# Side-chain swaps in a minibinder against a helix-turn-helix domain protein

The starting design is a 94-residue minibinder that lays two helices against its target, a helix-turn-helix conjugative transposon-like domain-containing protein from a bioreactor metagenome.

Target sequence, possibly one domain of the protein: MNLKYETIENALLGDENAIHEVLNEYEPFMLFLSIIVRREANGKEEKVFSEDVFQMLRQKLIEELPKWKEQCK

Starting design: QEEEEEREPEIEIALQIILILVDGKLEVLESEEEPDDETAELVLDQIYVPAAFFIRRANRLLGGDEEAEEEEEEIIDEILRRLRRFRRRRRRRQ

This is the structural model for those sequences.
């Protein structure tokens, strides 16, 4: 799904379908950010996906989009 | 400064979403028990590299003109400032 001007405009106006389209477009980025780096006892680093971090990022985006519209005006 | 900027905000907001998500990741890192310095730097690079990629991608999807390139640079600079601030706060805790 490709991001478009109309989708962003509608998401700023609170259209739930447009908000979901924005979330879907940025999902790969949120997945990248949800990877946690942990060090094991042997000193090796391990990358682990955290569903909790992913949901926190997703929620932050949902909450911040309406605030952004207020800031622009 | 003009009404045309309401249409330009689509590009700006697409880039700002990346900054929102970077900021969210940094908040998570601040709430966790801190890793050592080498691991912390690896994590910050894992924020910056994909952020730069998605900034360029958003610019390309939304038209990619000269104005978008300037906004791209501003967002990258803001990301770098936030990463530098995070490093500074981390050092003070040690």
């Amino acid at each position: 799904m490709n991001l478009k001007y109309e989708t962003i405009e509608n998401a700023l106006l609170g259209d739930e379908n447009a908000i979901h389209e924005v979330l879907n477009e940025y999902e790969p980025f949120m997945l990248f950010l949800s990877i946690i780096v942990r060090r094991e006892a042997n000193g090796k680093e391990e990358k682990v996906f955290s569903e909790d971090v992913f949901q926190m990022l997703r929620q932050k985006l949902i909450e911040e989009l309406p605030k952004w519209k207020e800031q622009c005006k | 400064q003009e009404e045309e900027e309401e249409r330009e905000p689509e590009i700006e907001i697409a880039l700002q979403i990346i900054l929102i998500l970077v900021d969210g990741k940094l908040e998570v890192l601040e709430s966790e028990e801190e890793p050592d310095d080498e691991t912390a730097e690896l994590v910050l690079d894992q924020i910056y590299v994909p952020a730069a990629f998605f900034i360029r991608r958003a610019n390309r999807l939304l038209g990619g003109d000269e104005e978008a390139e300037e906004e791209e640079e501003e967002i990258i600079d803001e990301i770098l400032r936030r990463l530098r601030r995070f490093r500074r706060r981390r050092r003070r805790r040690q």

Binder helix 1 sets I17, I18 and L21 against a hydrophobic surface that includes target Y26, F29 and L61. Helix 2 covers target F29, F32 and L33 with I47, P50, A51 and F54, and its early turns meet the strand around target V37.

All structures and outcomes here come from computational prediction, with nothing measured. Each variant is built on and compared with the parent, the best design so far. Residues belong to the binder unless marked as the target's.

1. Scored E10A, I18L and T39S. Predicted verdict: loss. A10 and L18 keep their predecessors' partners, but S39 lets go of target V37, perhaps for want of threonine's methyl group. I47 also leaves target L33.

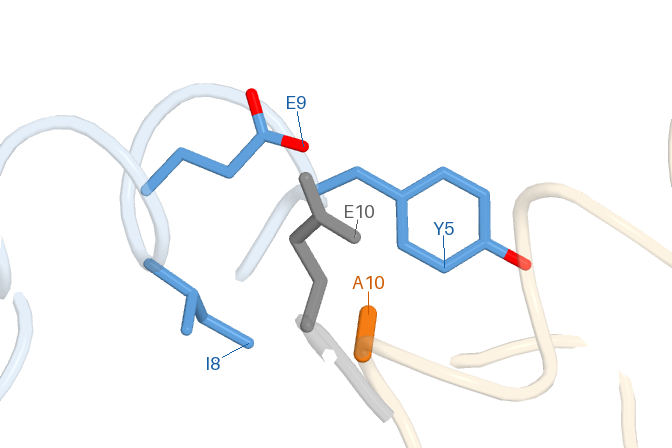
E10A near target Y5, I8 and E9, with the old side chain gray, the new one orange and target residues blue. The close-ups each come from a single predicted structure, whose polar contacts are dashed; the discussion ignores those that don't recur across predictions.

2. For the Q46L, I47F and L62N variant, we'd expect binding to be far weaker than the parent's. No reliable pose emerges. Only I47 had a firm contact, with target L33, so a poorly fitting ring there is one possible cause.

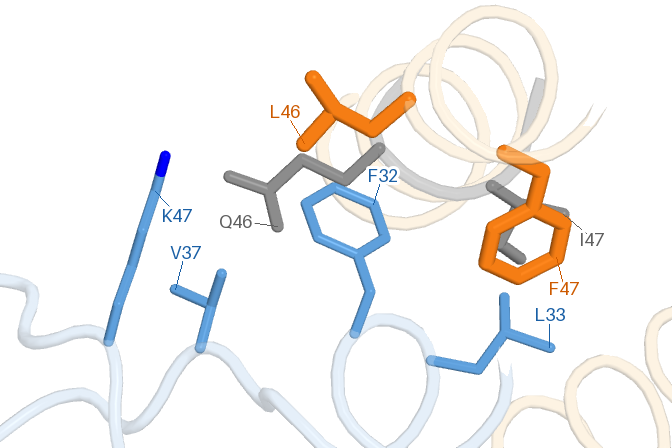
Q46L and I47F beside target F32, L33, V37 and K47.

3. With I17V, L21Q and A51P present, the binder's hold is predicted to loosen sharply, and its placement becomes uncertain. Each swap could hurt: valine shortens the reach toward target L61, glutamine puts a polar group among hydrophobic ones, and proline may distort helix 2 over target F29.

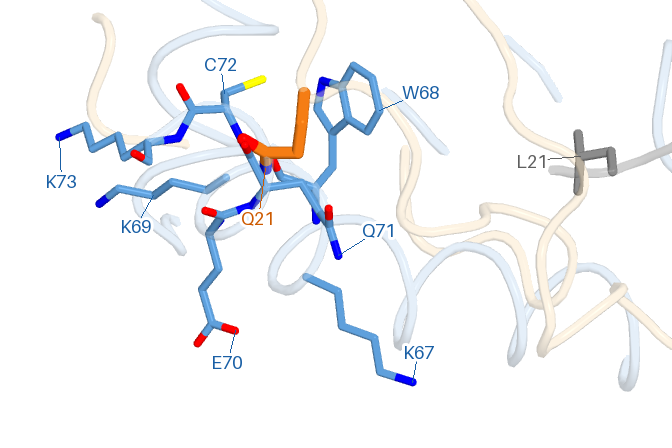
L21Q, with the variant laid onto the parent's pose and target K67 through K73 drawn.

4. E10T and V43E make the binder bind better in the prediction. E43 keeps valine's packing against target V37 and adds a hydrogen bond to its backbone, a plausible source of the gain, since T10 only grazes target Y5 and I8. Q46 also gains a hydrogen bond to target K47. This variant becomes the parent.

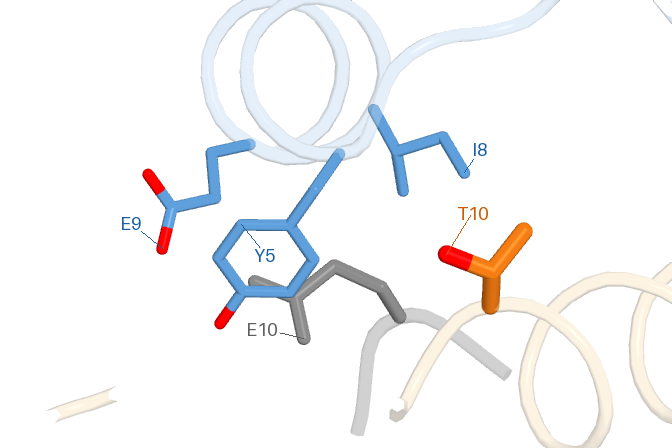
E10T near target Y5, I8 and E9.

5. Think of A14G and K25R as a large downgrade to predicted binding, with no dependable pose. In the parent, A14's backbone hydrogen-bonds to target Y26, and K25 bonds to the backbone of target L33 and I35. Glycine may destabilize the helix, and arginine's broad tip may not fit where lysine's does.

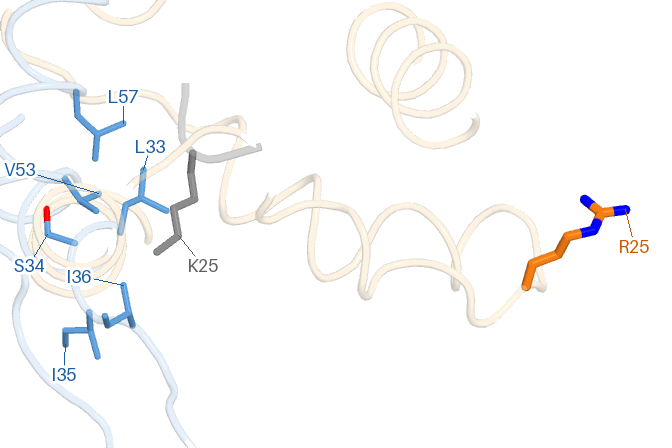
K25R overlaid on the parent's pose, near target L33, S34 and I35.

6. Scored E38D and L62F. Predicted verdict: neutral. The shorter D38 loses the salt bridge to target R39 but also escapes the like charge of target E45, while position 62 trades target M1 for L3 and K4. These changes may cancel, and the parent stays.

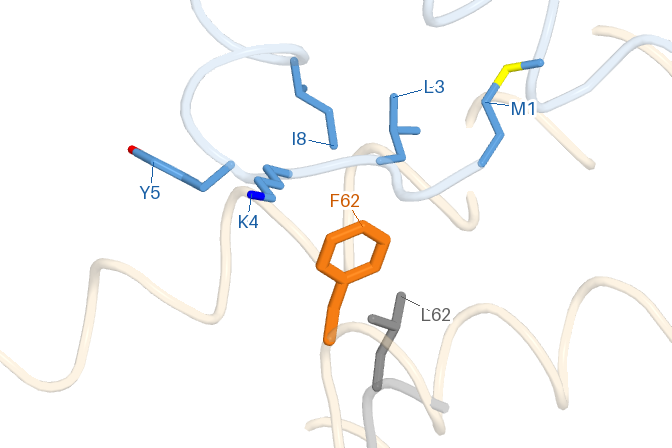
L62F near target M1, L3 and K4.

7. For P9M, I47W and A58L, we'd expect much weaker binding than the parent's. M9 adds target C72, L58 reaches target Y26 and W47 stays on target L33, but F54 loses target F32. The added bulk may disturb how helix 2 sits, though the contacts hardly explain so large a drop.

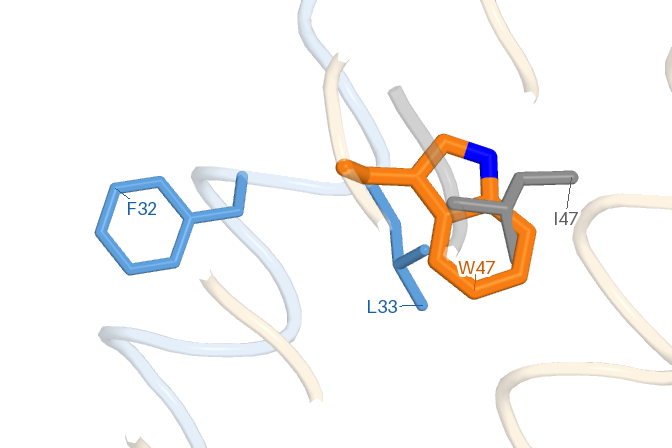
I47W beside target F32 and L33.

8. With L21R and E38M in place, the modelled hold loosens greatly, leaving no trustworthy pose. L21 was nestled among target Y26, F29, M30, L57 and L61, where a charge is probably costly to bury. Methionine also cannot replace E38's salt bridge to target R39.

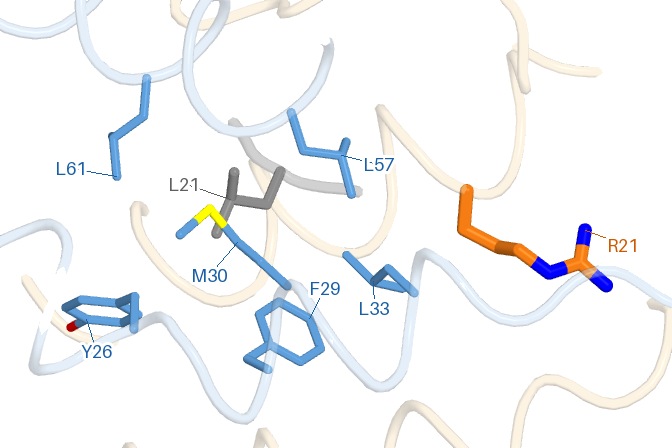
L21R overlaid on the parent's pose, among target Y26, F29, M30, L57 and L61.

9. Q16Y and A51M make the binder's computed binding far worse, and it cannot be placed reliably. Q16 only brushed target W68, whereas A51 sat directly against target F29, where there may be no room for methionine.

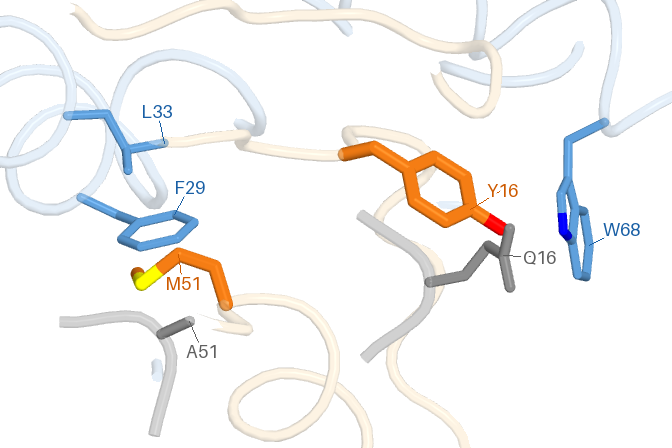
A51M and Q16Y overlaid on the parent's pose, with target F29, L33 and W68.

10. Think of I17V, F54L and A58Y as a major downgrade to expected binding. The binder shifts, and none of the new side chains finds a steady partner. Shrinking I17, which lay on target Y26, L61 and L65, and F54, on target P28, F29 and F32, plausibly weakens both helices' footing.

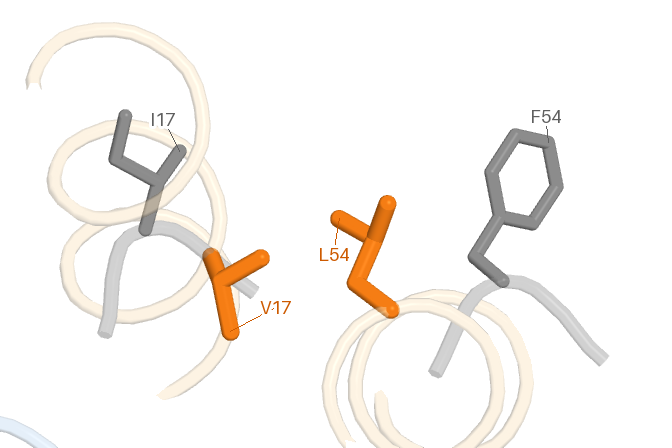
I17V and F54L, with the parent laid onto the variant's pose and no target residues drawn.

11. Scored I20V, G24Q and P50S. Predicted verdict: neutral. Q24 rests on target L57 and K60, which glycine scarcely reached, and V20 exchanges target L61 for W68. Possibly offsetting the new packing, S50 loses target F32 and E27 loses its salt bridge to target K60. The swaps are not kept.

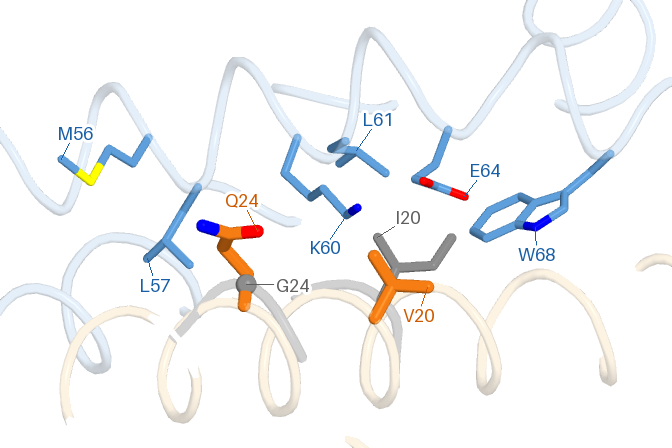
I20V and G24Q near target L57, K60, L61, E64 and W68.

12. For I13T, E27H and V28M, we'd expect binding on par with the parent's. T13 still meets target I8 and W68. H27 gives up the salt bridge to target K60, while M28 spreads from target M56 onto V53 and L57, perhaps compensating. The parent is unchanged.

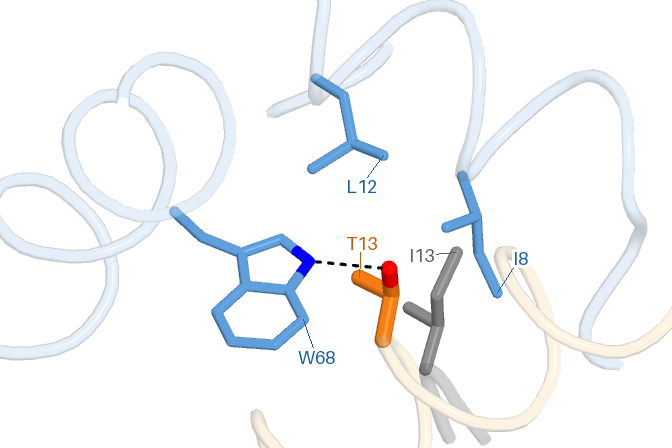
I13T beside target I8, L12 and W68.

13. Provided G24Q, T39L and Q46R are present, the hold is predicted to tighten. L39 lies along target V37, R38, R39 and E45, where threonine made only glancing contact, and Q24 again meets target L57 and K60. R46 reaches target F32, though a like-charge approach replaces the hydrogen bond to target K47. Broader packing likely outweighs that cost. This variant becomes the parent.

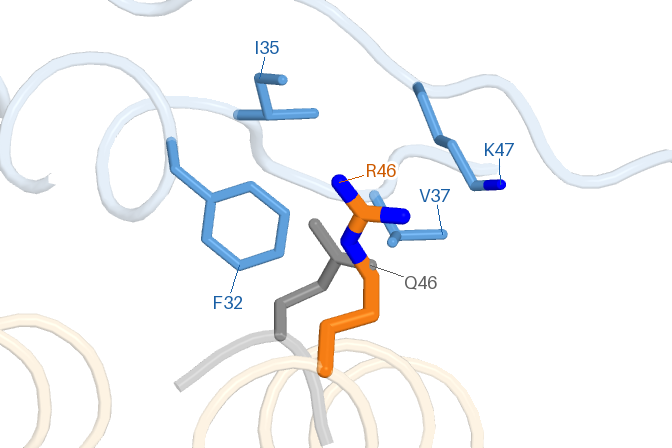
Q46R among target F32, I35, V37 and K47.

14. D36S, F54M and L61V make the binder bind worse in the prediction. S36 drops the salt bridge to target R39, and V61 largely withdraws from the target's N-terminus. M54 keeps target F29 but exchanges target M1 and P28 for Y26. Any of these could contribute.

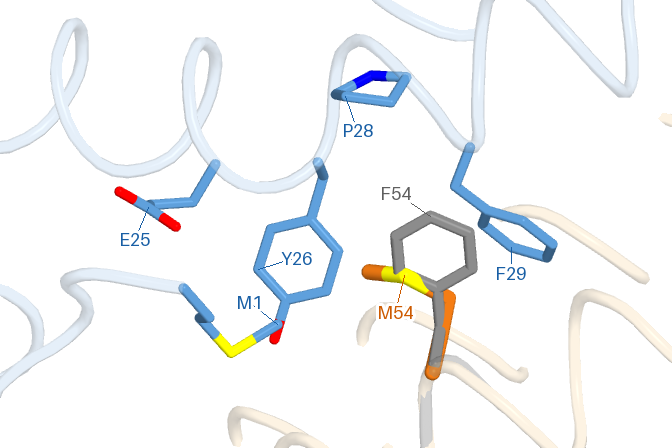
F54M near target M1, Y26, P28 and F29.

15. Think of I18L, L39F and A58S as a steep downgrade to modelled binding. L18 keeps target Y26 and F29, and S58 remains marginal. F39 loses target E45, and neighboring L42 leaves target V37 and E45. The ring may crowd its neighbor off the strands, but the size of the loss is not well explained.

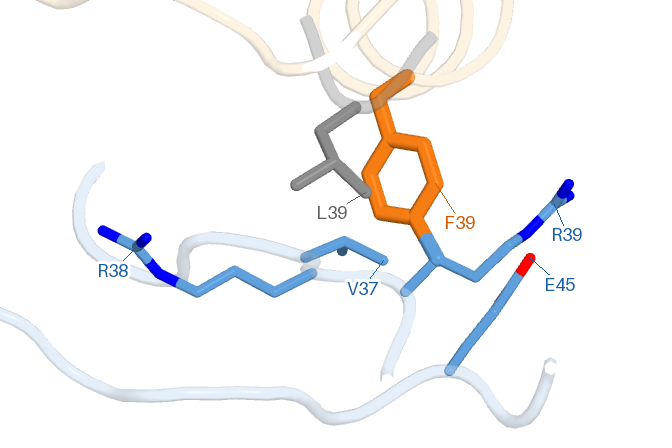
L39F beside target V37, R38, R39 and E45.

16. Scored Q24N, D36M and A58M. Predicted verdict: large loss. The shorter N24 no longer reaches target L57, and M36 forfeits the salt bridge to target R39. M58 gains packing on target E25 and Y26, which apparently does not make up the difference.

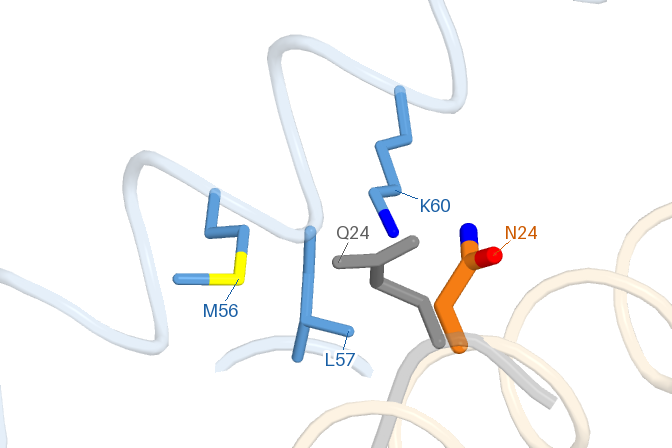
Q24N near target M56, L57 and K60.

17. For I20R, I47T and F54R, we'd expect far weaker binding than the parent's. No convincing pose is found. All three replace hydrophobic contacts with polar or charged groups, which probably suit target F29, L33 and W68 poorly. R20 might also repel target K60.

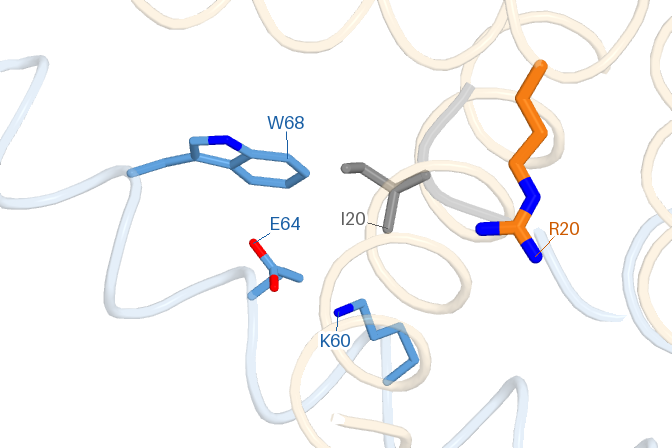
I20R overlaid on the parent's pose, near target K60, E64 and W68.

18. With R7W, D36E and F54W present, the predicted hold loosens drastically and the pose is unresolved. R7 had touched target Y5, D36 had paired with target R39, and F54 had covered target M1, P28 and F29. E36 preserves the charge, so tryptophan's bulk is a reasonable, unproven suspect.

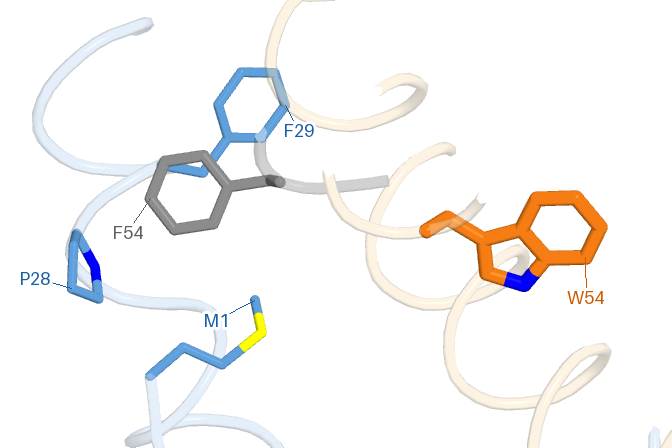
F54W overlaid on the parent's pose, near target M1, P28 and F29.

19. E6H, P9V and I17F make the binder's computed binding better. F17 keeps target Y26, L61 and W68 and adds target V22 and L65, suggesting that the ring fills this pocket more fully. H6 rests on target Y5 and removes a like charge near target E9, while V9 gains target Y5 and Q71. All three swaps are kept.

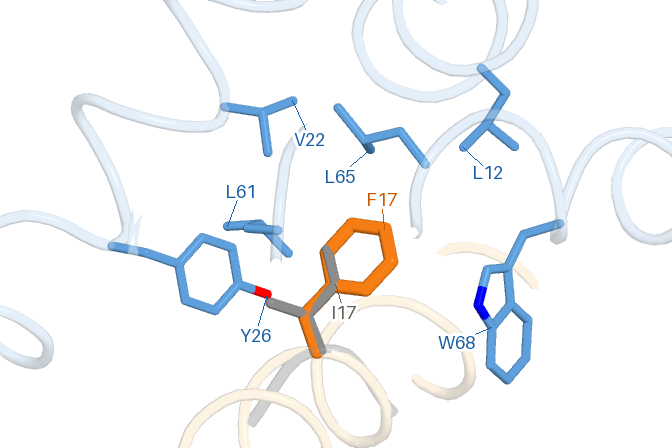
I17F among target V22, Y26, L61, L65 and W68.

Variant 19 is the best design overall, with far better predicted binding than the start and a confidently modelled interface. It carries E6H, P9V, E10T, I17F, G24Q, T39L, V43E and Q46R.

Final design: QEEEEHREVTIEIALQFILILVDQKLEVLESEEEPDDELAELELDRIYVPAAFFIRRANRLLGGDEEAEEEEEEIIDEILRRLRRFRRRRRRRQ

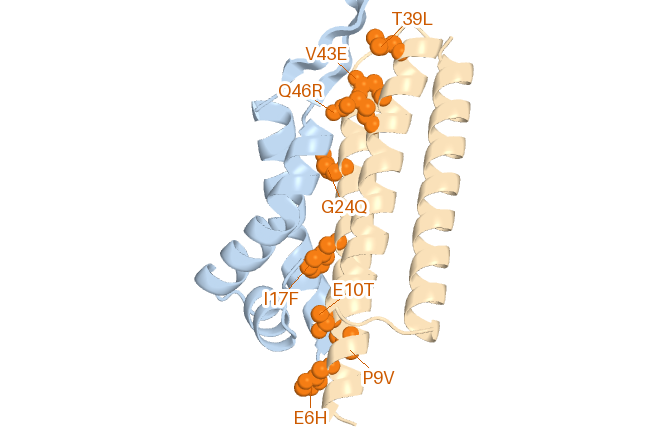
The final complex, with the target pale blue, the binder pale orange and side chains that differ from the start as orange spheres.

Because swaps always come in groups, preferences at single positions are inferences. On helix 1, the predictions favor a hydrophobic core of F17, I18, I20 and L21 against the surface around target Y26, F29, L61 and W68, flanked by Q24 and the backbone-bonding K25. On helix 2, they favor a branched I47, a small A51 and an aromatic F54 over target F29, F32 and L33. Along the strand, they favor leucine at 39, glutamate at 43 to bond with the backbone of target V37, and aspartate at 36 opposite target R39.

Binder positions 13, 27, 28 and 50 appear more forgiving. The predictions argue against polar or charged residues at 21, valine at 17, glycine at 14, proline or methionine at 51, aromatic rings at 47, and the replacements tried for F54 and A58. Extra bulk seems to pay only where the target has room for it.